# Fitting a nanobody to a helix-turn-helix domain protein

This site mixes charged, polar and oily side chains across helices, strands and loops. A binder must cover the oily ones while giving every polar group it buries a partner to replace water. The target is a helix-turn-helix domain protein from Lactobacillales, and the binder is a 118-residue nanobody. Every structure here is computed, and every verdict on binding is a prediction from a modeled interface, not a measurement.

Target sequence: MELKIDKLTLDDPAFKIIDDRVVQQVEQTQGTLLSLLEKKYQFPKYMNKAQAAKYMNVSYNTMMQKYVPNGLKLIIVDGVVRISQDECDRFMEEYQK

Starting nanobody: EVQLVESGGRLVRTGGSLRLSCAASGSLSIFDFVGWFRQAPGKEREVVALIFIGGGATWHADFVKGRFTISRDNAKNTVYLQMNSLKPEDTAVYYCAANVKDSDSLYWGQGTQVTVSS

Computed backbone of the complex, before any changes:
Amino acid sequence: MELKIDKLTLDDPAFKIIDDRVVQQVEQTQGTLLSLLEKKYQFPKYMNKAQAAKYMNVSYNTMMQKYVPNGLKLIIVDGVVRISQDECDRFMEEYQK
Amino acid sequence: EVQLVESGGRLVRTGGSLRLSCAASGSLSIFDFVGWFRQAPGKEREVVALIFIGGGATWHADFVKGRFTISRDNAKNTVYLQMNSLKPEDTAVYYCAANVKDSDSLYWGQGTQVTVSS
Repeated sequence: MELKIDKLTLDDPAFKIIDDRVVQQVEQTQGTLLSLLEKKYQFPKYMNKAQAAKYMNVSYNTMMQKYVPNGLKLIIVDGVVRISQDECDRFMEEYQK
Repeated sequence: EVQLVESGGRLVRTGGSLRLSCAASGSLSIFDFVGWFRQAPGKEREVVALIFIGGGATWHADFVKGRFTISRDNAKNTVYLQMNSLKPEDTAVYYCAANVKDSDSLYWGQGTQVTVSS
């Protein structure tokens, strides 16, 4: 009885098919990961009013007419209005039940 | 094309009272808030009071609490600052400013001088 050890080479057709599949999966995974990262980091640290409402998942009018008067702090510098992510998080944590 | 015109600034004695007016060229309903700011000589402009147009809530800086009151008259498209118990350190140019819905920038009036003498 003779034992043979088969060699696997880079020119093997099965290896080329697997290699192409791996490359395509990596490209799809990188595209999906980049999209998820873009969604997760879509908000700048210092947001405008519309961005801050979206960040907290509330309507613009609820934020401006309810949250800001009840202690959500605005940044007003040189005539420009901003709201930081940190302040949004602090405000939401303060009203956590 | 938002226009804000302040009036009412003048010389008053310490302990006196004064009412400032800010007339808007159109309906106040286009604003998220309207406010009063002041700038003393050699100092940066600072926020004094804000009024939020939708709900009518107000905010006042700590250095004017109990002395100044912001209010509005929607029919006249006008915002007021009632200033009581005035002190020499309240001497400044007072500016009206408004923040239009969906804008990050303030629109400014030209200012009105308030001078509080000893």

Numbering is sequential along each chain, not by an antibody scheme. All substitutions are in the nanobody, and target residues are marked as such. Each step modifies the reference, the best design so far, which at first is the starting nanobody.

## The CDR loops across the site

Q: True or false: relative to the reference, F to N at position 52 would favor binding.

A: False; it is predicted to disfavor binding strongly. F52 in CDR2 rests against target V68, whereas the asparagine variant cannot be placed reliably. A small polar amide is probably a poor replacement for a ring on this oily spot.

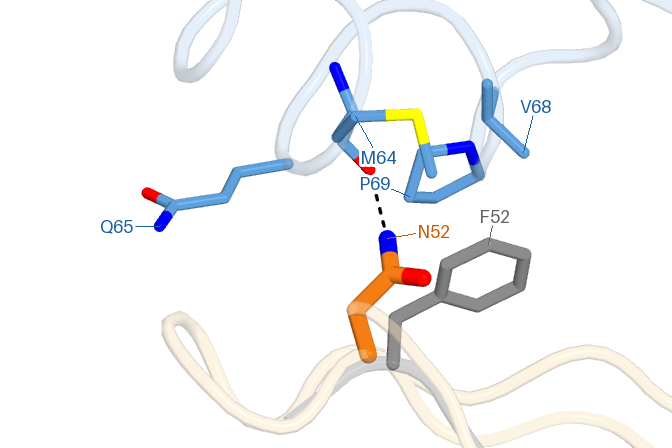
F to N at position 52, with the old side chain gray, the new one orange and target M64, Q65, V68 and P69 blue. Here and below, any dashes link polar atoms that lie close in one sampled model; the text counts only contacts that most of the models share.

Q: Does combining F to S at position 33, A to K at position 57 and D to K at position 104 improve binding, or is it a liability?

A: It is a large predicted liability. In the reference, F33 covers target L74, I76 and V81, A57 touches target P69, and D104 forms a salt bridge with target R82. The variant has no dependable modeled fit. Lost oily surface and reversed charge are both plausible causes, but this step cannot separate them.

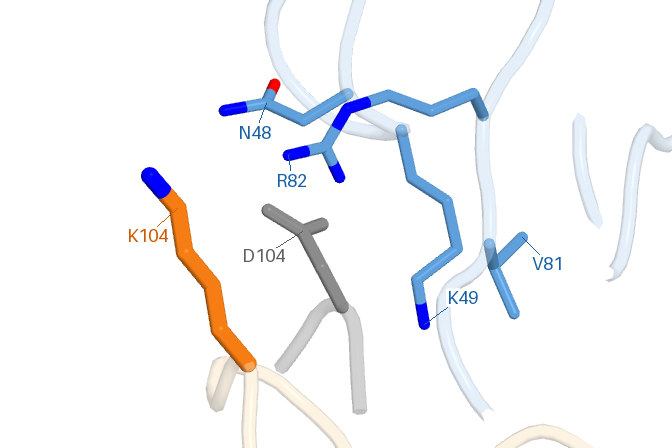
D to K at position 104, laid onto the reference pose near target N48, K49, V81 and R82.

Q: I need a binder at least as good as the reference. Does N to L at position 99 clear that bar?

A: Yes, and it is predicted to surpass it by far. N99 in CDR3 hydrogen-bonds to target K49; leucine instead lies against target K49 and V81, probably suiting the valine and the lysine's hydrocarbon stem. The D32 backbone gains a hydrogen bond to target Q65, and D104 gains one to the backbone of target K49. Meanwhile F33 leaves target V81, and D104 loses its salt bridge. This variant becomes the reference.

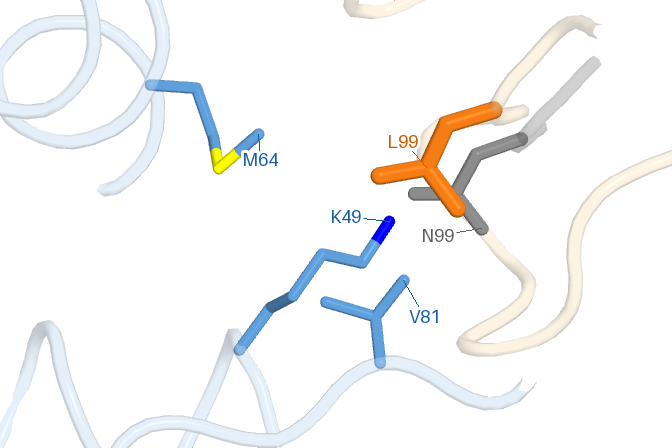
N to L at position 99, beside target K49, M64 and V81.

Q: True or false: F to P at position 33, D to N at position 104 and L to F at position 106 would together favor binding.

A: False; predicted binding is far worse. F33 now touches target M64 and L74, while D104 and L106 pair backbone to backbone with target V81 and G79, respectively. No trustworthy complex emerges for the variant. Proline may distort CDR1, though either CDR3 substitution could also be responsible.

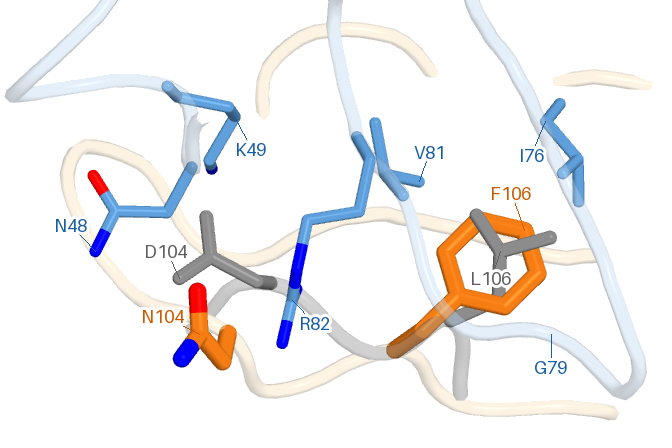
D to N at position 104 and L to F at position 106, laid onto the reference pose near target K49, G79 and V81.

Q: Does D to F at position 32 improve binding, or is it a liability?

A: It is predicted to be a severe liability. D32 in CDR1 forms a salt bridge with target K49, hydrogen-bonds to target Y60 and touches target M64. Phenylalanine's ring can make neither polar link, which may be why the variant's placement is uncertain.

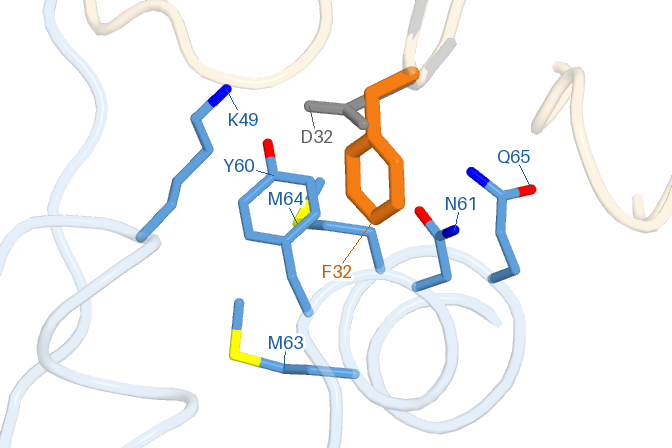
D to F at position 32, laid onto the reference pose near target K49, Y60 and M64.

Q: Does D to I at position 104 give a binder at least as good as the reference?

A: No, it is predicted to fall far short. D104 rests against target N48, and its side chain hydrogen-bonds to the backbone of target K49. Isoleucine cannot supply that bond, a likely reason that no convincing fit appears.

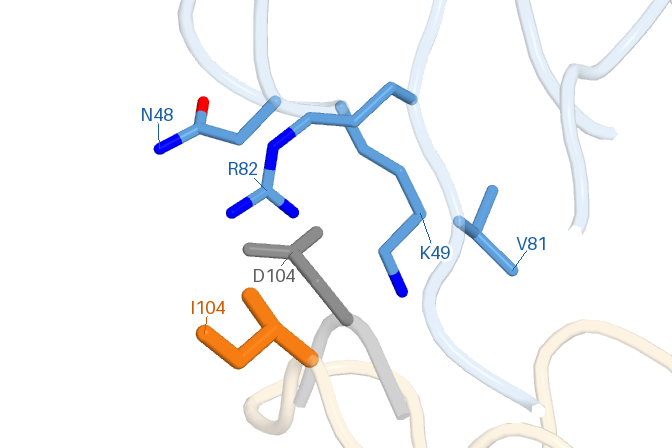
D to I at position 104, laid onto the reference pose near target N48, K49 and V81.

## CDR2 and the helical face

Q: True or false: F to Y at position 52 would favor binding.

A: False; it is expected to disfavor binding greatly. F52 lies against target V68 and P69 in this reference, and merely adding a hydroxyl leaves the modeled complex in doubt. The site may lack the room or a polar partner for it.

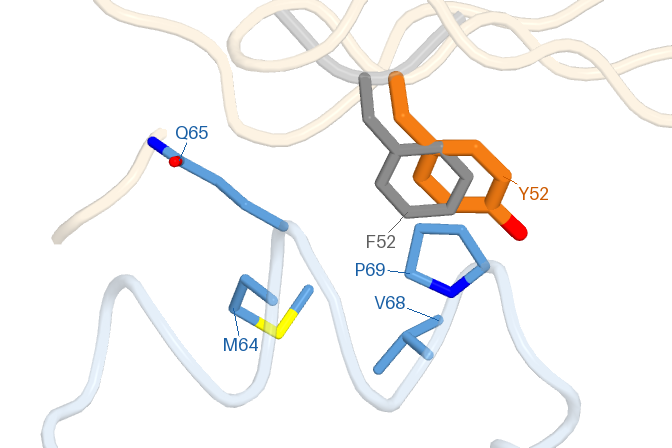
F to Y at position 52, beside target M64, Q65, V68 and P69.

Q: Do G to I at position 54, A to V at position 57 and K to M at position 101 together improve binding, or are they a liability?

A: They are a large predicted liability. I54 keeps the backbone hydrogen bond to target Q65 and adds packing there, V57 still touches target P69, and M101 retains lysine's contacts with target Y60. These contacts do not explain the drop.

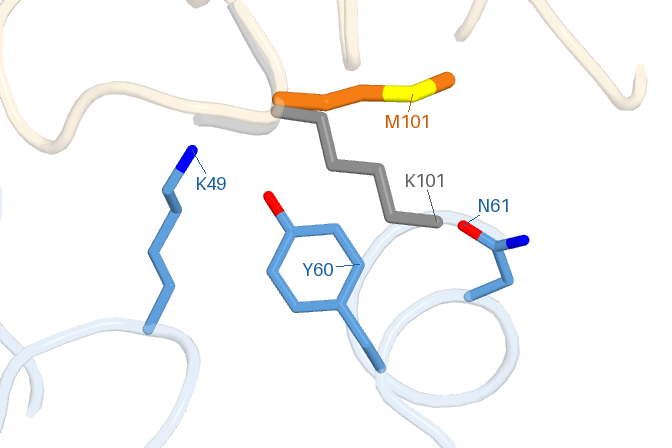
K to M at position 101, beside target K49, Y60 and N61.

Q: With the reference as the bar, does F to I at position 52 clear it?

A: No, predicted binding falls far short. Isoleucine is oily too, yet the variant finds no reliable placement. Taken with asparagine and tyrosine, this suggests that target V68 and P69 suit both the shape and the nonpolar character of phenylalanine.

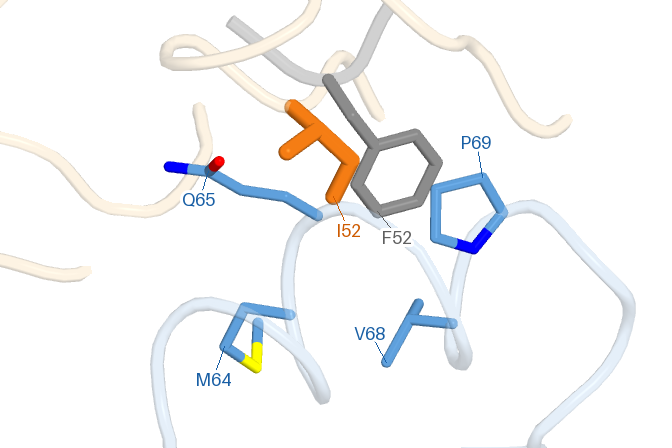
F to I at position 52, beside target M64, Q65, V68 and P69.

Q: True or false: G to L at position 54 would favor binding.

A: True; predicted binding improves. Glycine offers only a backbone hydrogen bond to target Q65. Leucine keeps it and settles against target N61 and Q65, so the added contact probably helps. The earlier isoleucine came with other substitutions and allows no direct comparison. L54 joins L99 in the reference.

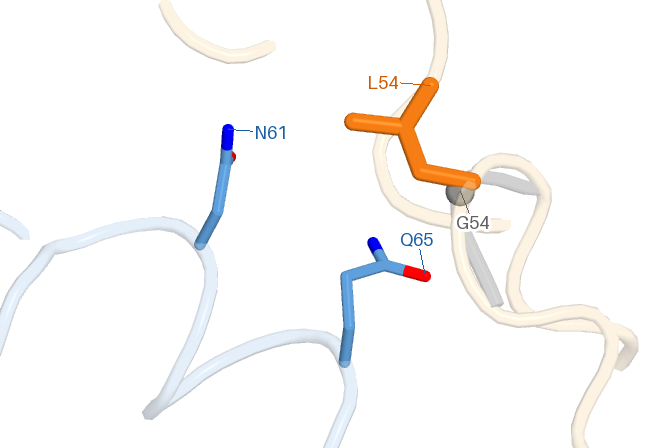
G to L at position 54, beside target N61 and Q65.

## Polar contacts of CDR2 and CDR3

Q: Does S to R at position 105 improve binding, or is it a liability?

A: Neither; it is predicted to be about neutral. S105 only grazes target G79 and V80, while arginine hydrogen-bonds to the backbone of target D78. Restraining a long side chain may cost what the bond earns. The reference keeps serine.

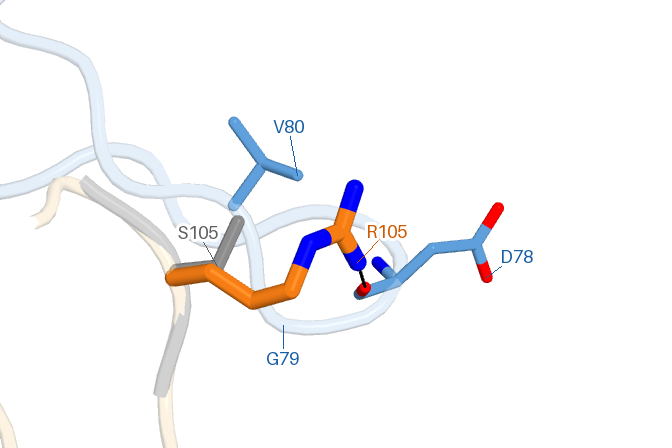
S to R at position 105, beside target D78, G79 and V80.

Q: I need to at least match the reference. Does G to H at position 55 do so?

A: Yes, it roughly matches it in predicted binding. Histidine preserves glycine's backbone hydrogen bond to target Q65 and leans on target Q65 and K66. The extra contact brings no evident gain, and glycine stays.

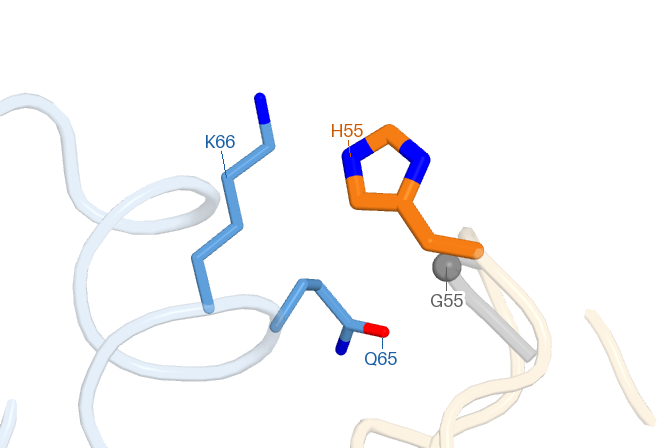
G to H at position 55, beside target Q65 and K66.

Q: True or false: L to R at position 54 would favor binding.

A: False; predicted binding is essentially unaffected. Arginine keeps the contacts with target Q65 and trades packing against target N61 for a hydrogen bond. Its long stem may serve much as leucine does. The reference keeps L54.

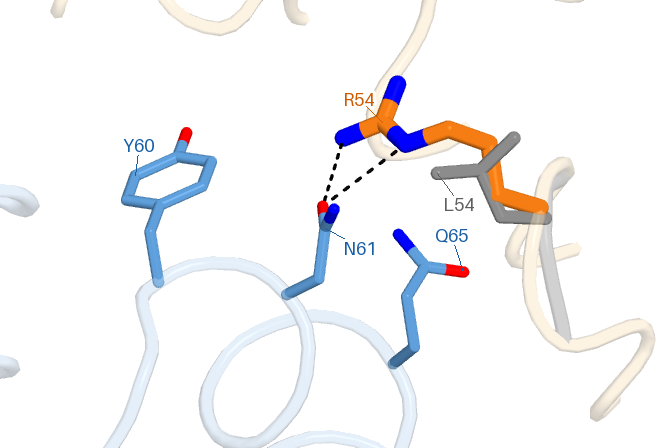
L to R at position 54, beside target Y60, N61 and Q65.

Q: Does combining V to M at position 34, V to D at position 100 and K to R at position 101 improve binding, or is it a liability?

A: Neither; the prediction is about level. Position 34 makes no lasting target contact either way, and D100 keeps valine's backbone hydrogen bond to target K49. Where K101 only rests on target Y60, R101 adds a backbone hydrogen bond to it and a side-chain bond to target N61. These gains may be small or offset, and the reference stands.

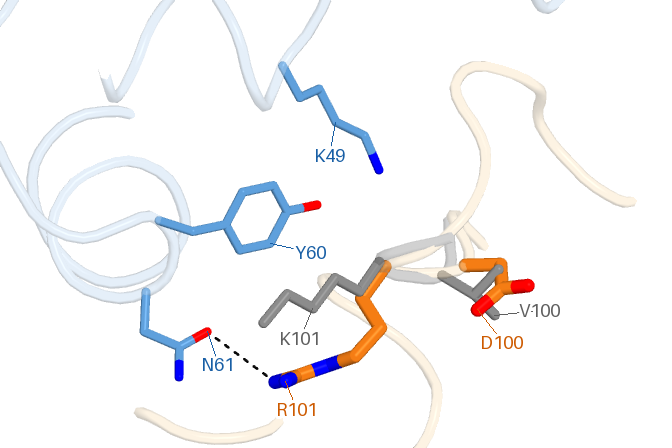
K to R at position 101 and V to D at position 100, beside target K49, Y60 and N61.

Q: Does G to P at position 55 meet the bar set by the reference?

A: No, it is predicted to fall short. Proline touches target Q65 but loses the backbone hydrogen bond that glycine and histidine both make. Its lack of a backbone NH is the likely cause.

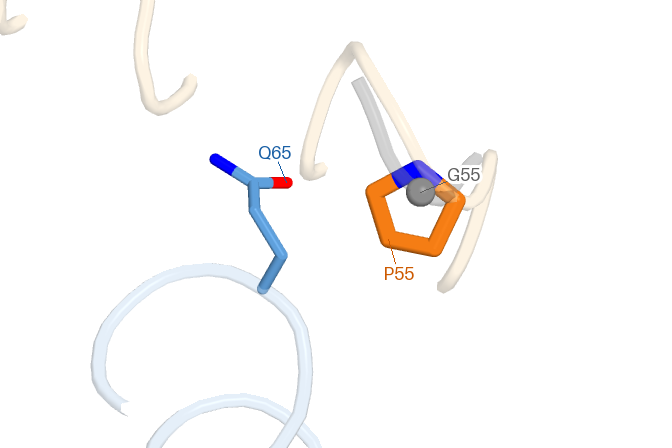
G to P at position 55, beside target Q65.

## CDR3 and its neighbors, from strand to helix

Q: True or false: L to T at position 106 would favor binding.

A: False; computed binding is far worse. Threonine keeps both the backbone pairing and the packing with target G79. Elsewhere, D104 swaps its bond to the backbone of target K49 for a salt bridge with target R82, and the D102 backbone bonds to target Y60. The local contacts do not explain the loss, though a rearranged CDR3 might.

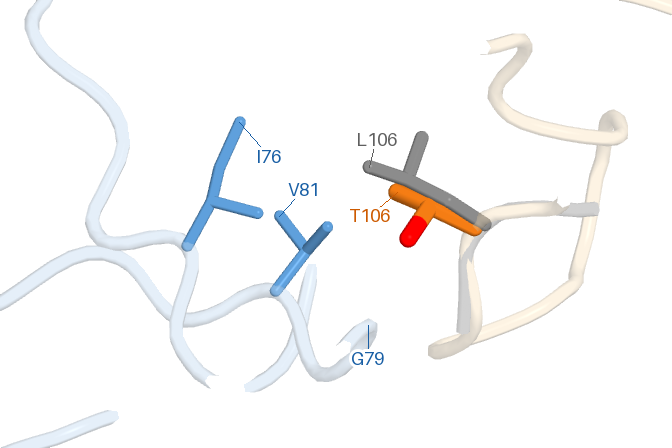
L to T at position 106, beside target I76, G79 and V81.

Q: Does L to Q at position 99 improve binding, or is it a liability?

A: It is a major predicted liability. L99 nestles against target K49 and V81, whereas glutamine leaves the complex unresolved. Both amides tried here rank far below leucine, suggesting a preference for a nonpolar side chain.

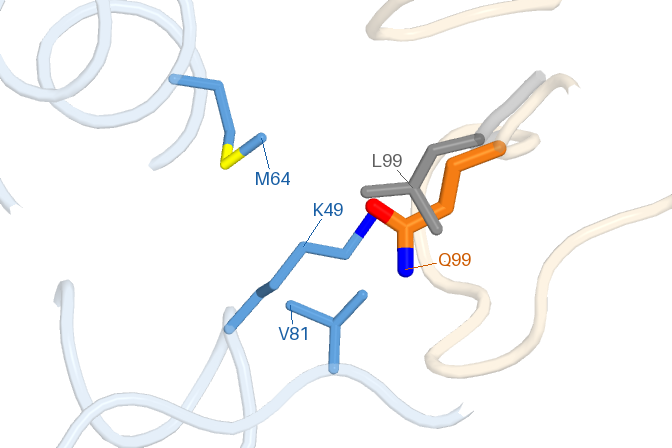
L to Q at position 99, beside target K49, M64 and V81.

Q: Is a variant with A to S at position 57, K to F at position 101 and L to D at position 106 at least as good as the reference?

A: No, it is expected to fall far short. The original residues touch target P69, Y60 and G79, respectively, and the variant cannot be positioned with confidence. A charge replacing L106 may contribute, but no substitution is isolated.

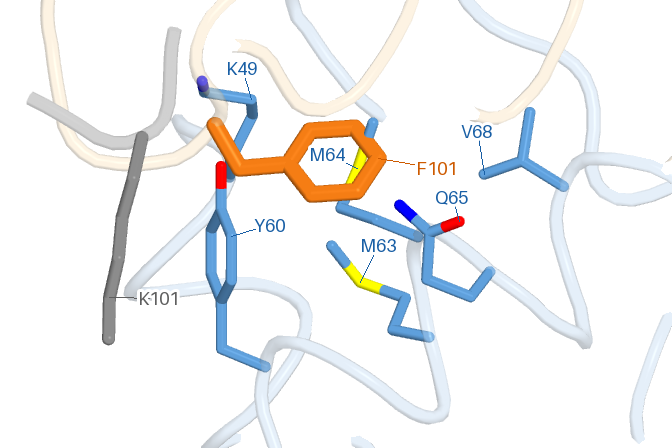
K to F at position 101, laid onto the reference pose near target K49, Y60 and M64.

Q: True or false: G to S at position 55, V to P at position 100 and K to R at position 101 would together favor binding.

A: True; predicted binding improves. S55 keeps the backbone hydrogen bond to target Q65, adding packing and hydroxyl bonds to that residue's side chain and backbone. P100 retains the backbone bond to target K49 and may stiffen CDR3. R101 adds bonds to target Y60 and N61, as it does in the earlier neutral combination. No single substitution can take the credit, and all three enter the reference.

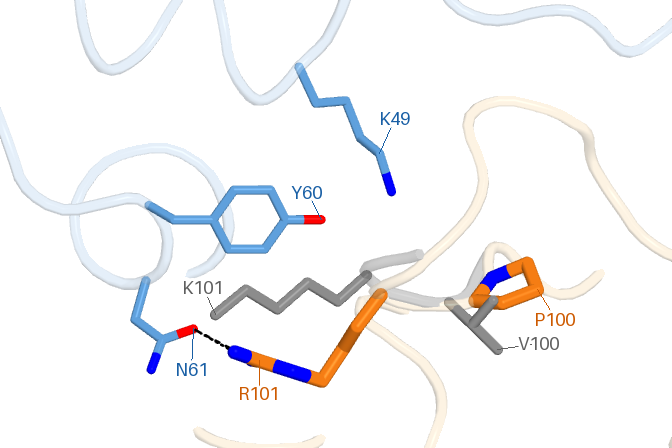
K to R at position 101 and V to P at position 100, beside target K49, Y60 and N61.

## The whole interface

The best design carries L54, S55, L99, P100 and R101. Its interface is modeled with confidence, and it is predicted to bind far better than the start.

Final nanobody: EVQLVESGGRLVRTGGSLRLSCAASGSLSIFDFVGWFRQAPGKEREVVALIFILSGATWHADFVKGRFTISRDNAKNTVYLQMNSLKPEDTAVYYCAALPRDSDSLYWGQGTQVTVSS

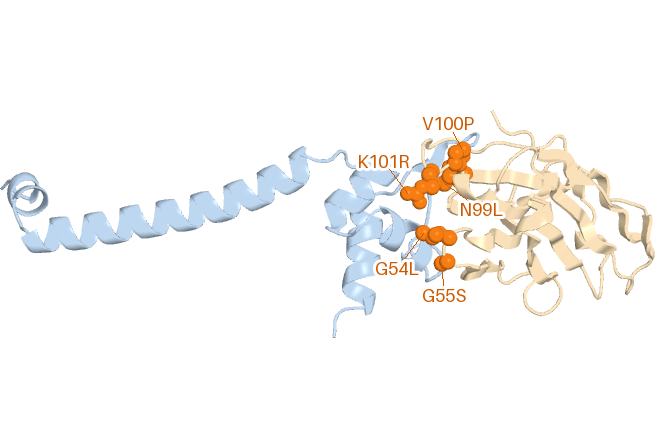
The final complex, with the target pale blue, the nanobody pale orange and side chains that differ from the start as orange spheres.

The predictions favor nonpolar side chains at particular places: phenylalanine at 52 against target V68 and P69, leucine at 99 against target K49 and V81, and leucine at 106 beside target G79. They also favor aspartates at 32 and 104, which engage the side chain and the backbone of target K49, respectively. F33, F37 and W108 add aromatic contacts, though none is tested alone.

Near target N61 and Q65, leucine or arginine suits position 54, and serine at 55 is favored in combination with P100 and R101. The predictions argue against amides at 99, threonine at 106, oily replacements for either aspartate, proline at 55, and even close relatives of phenylalanine at 52.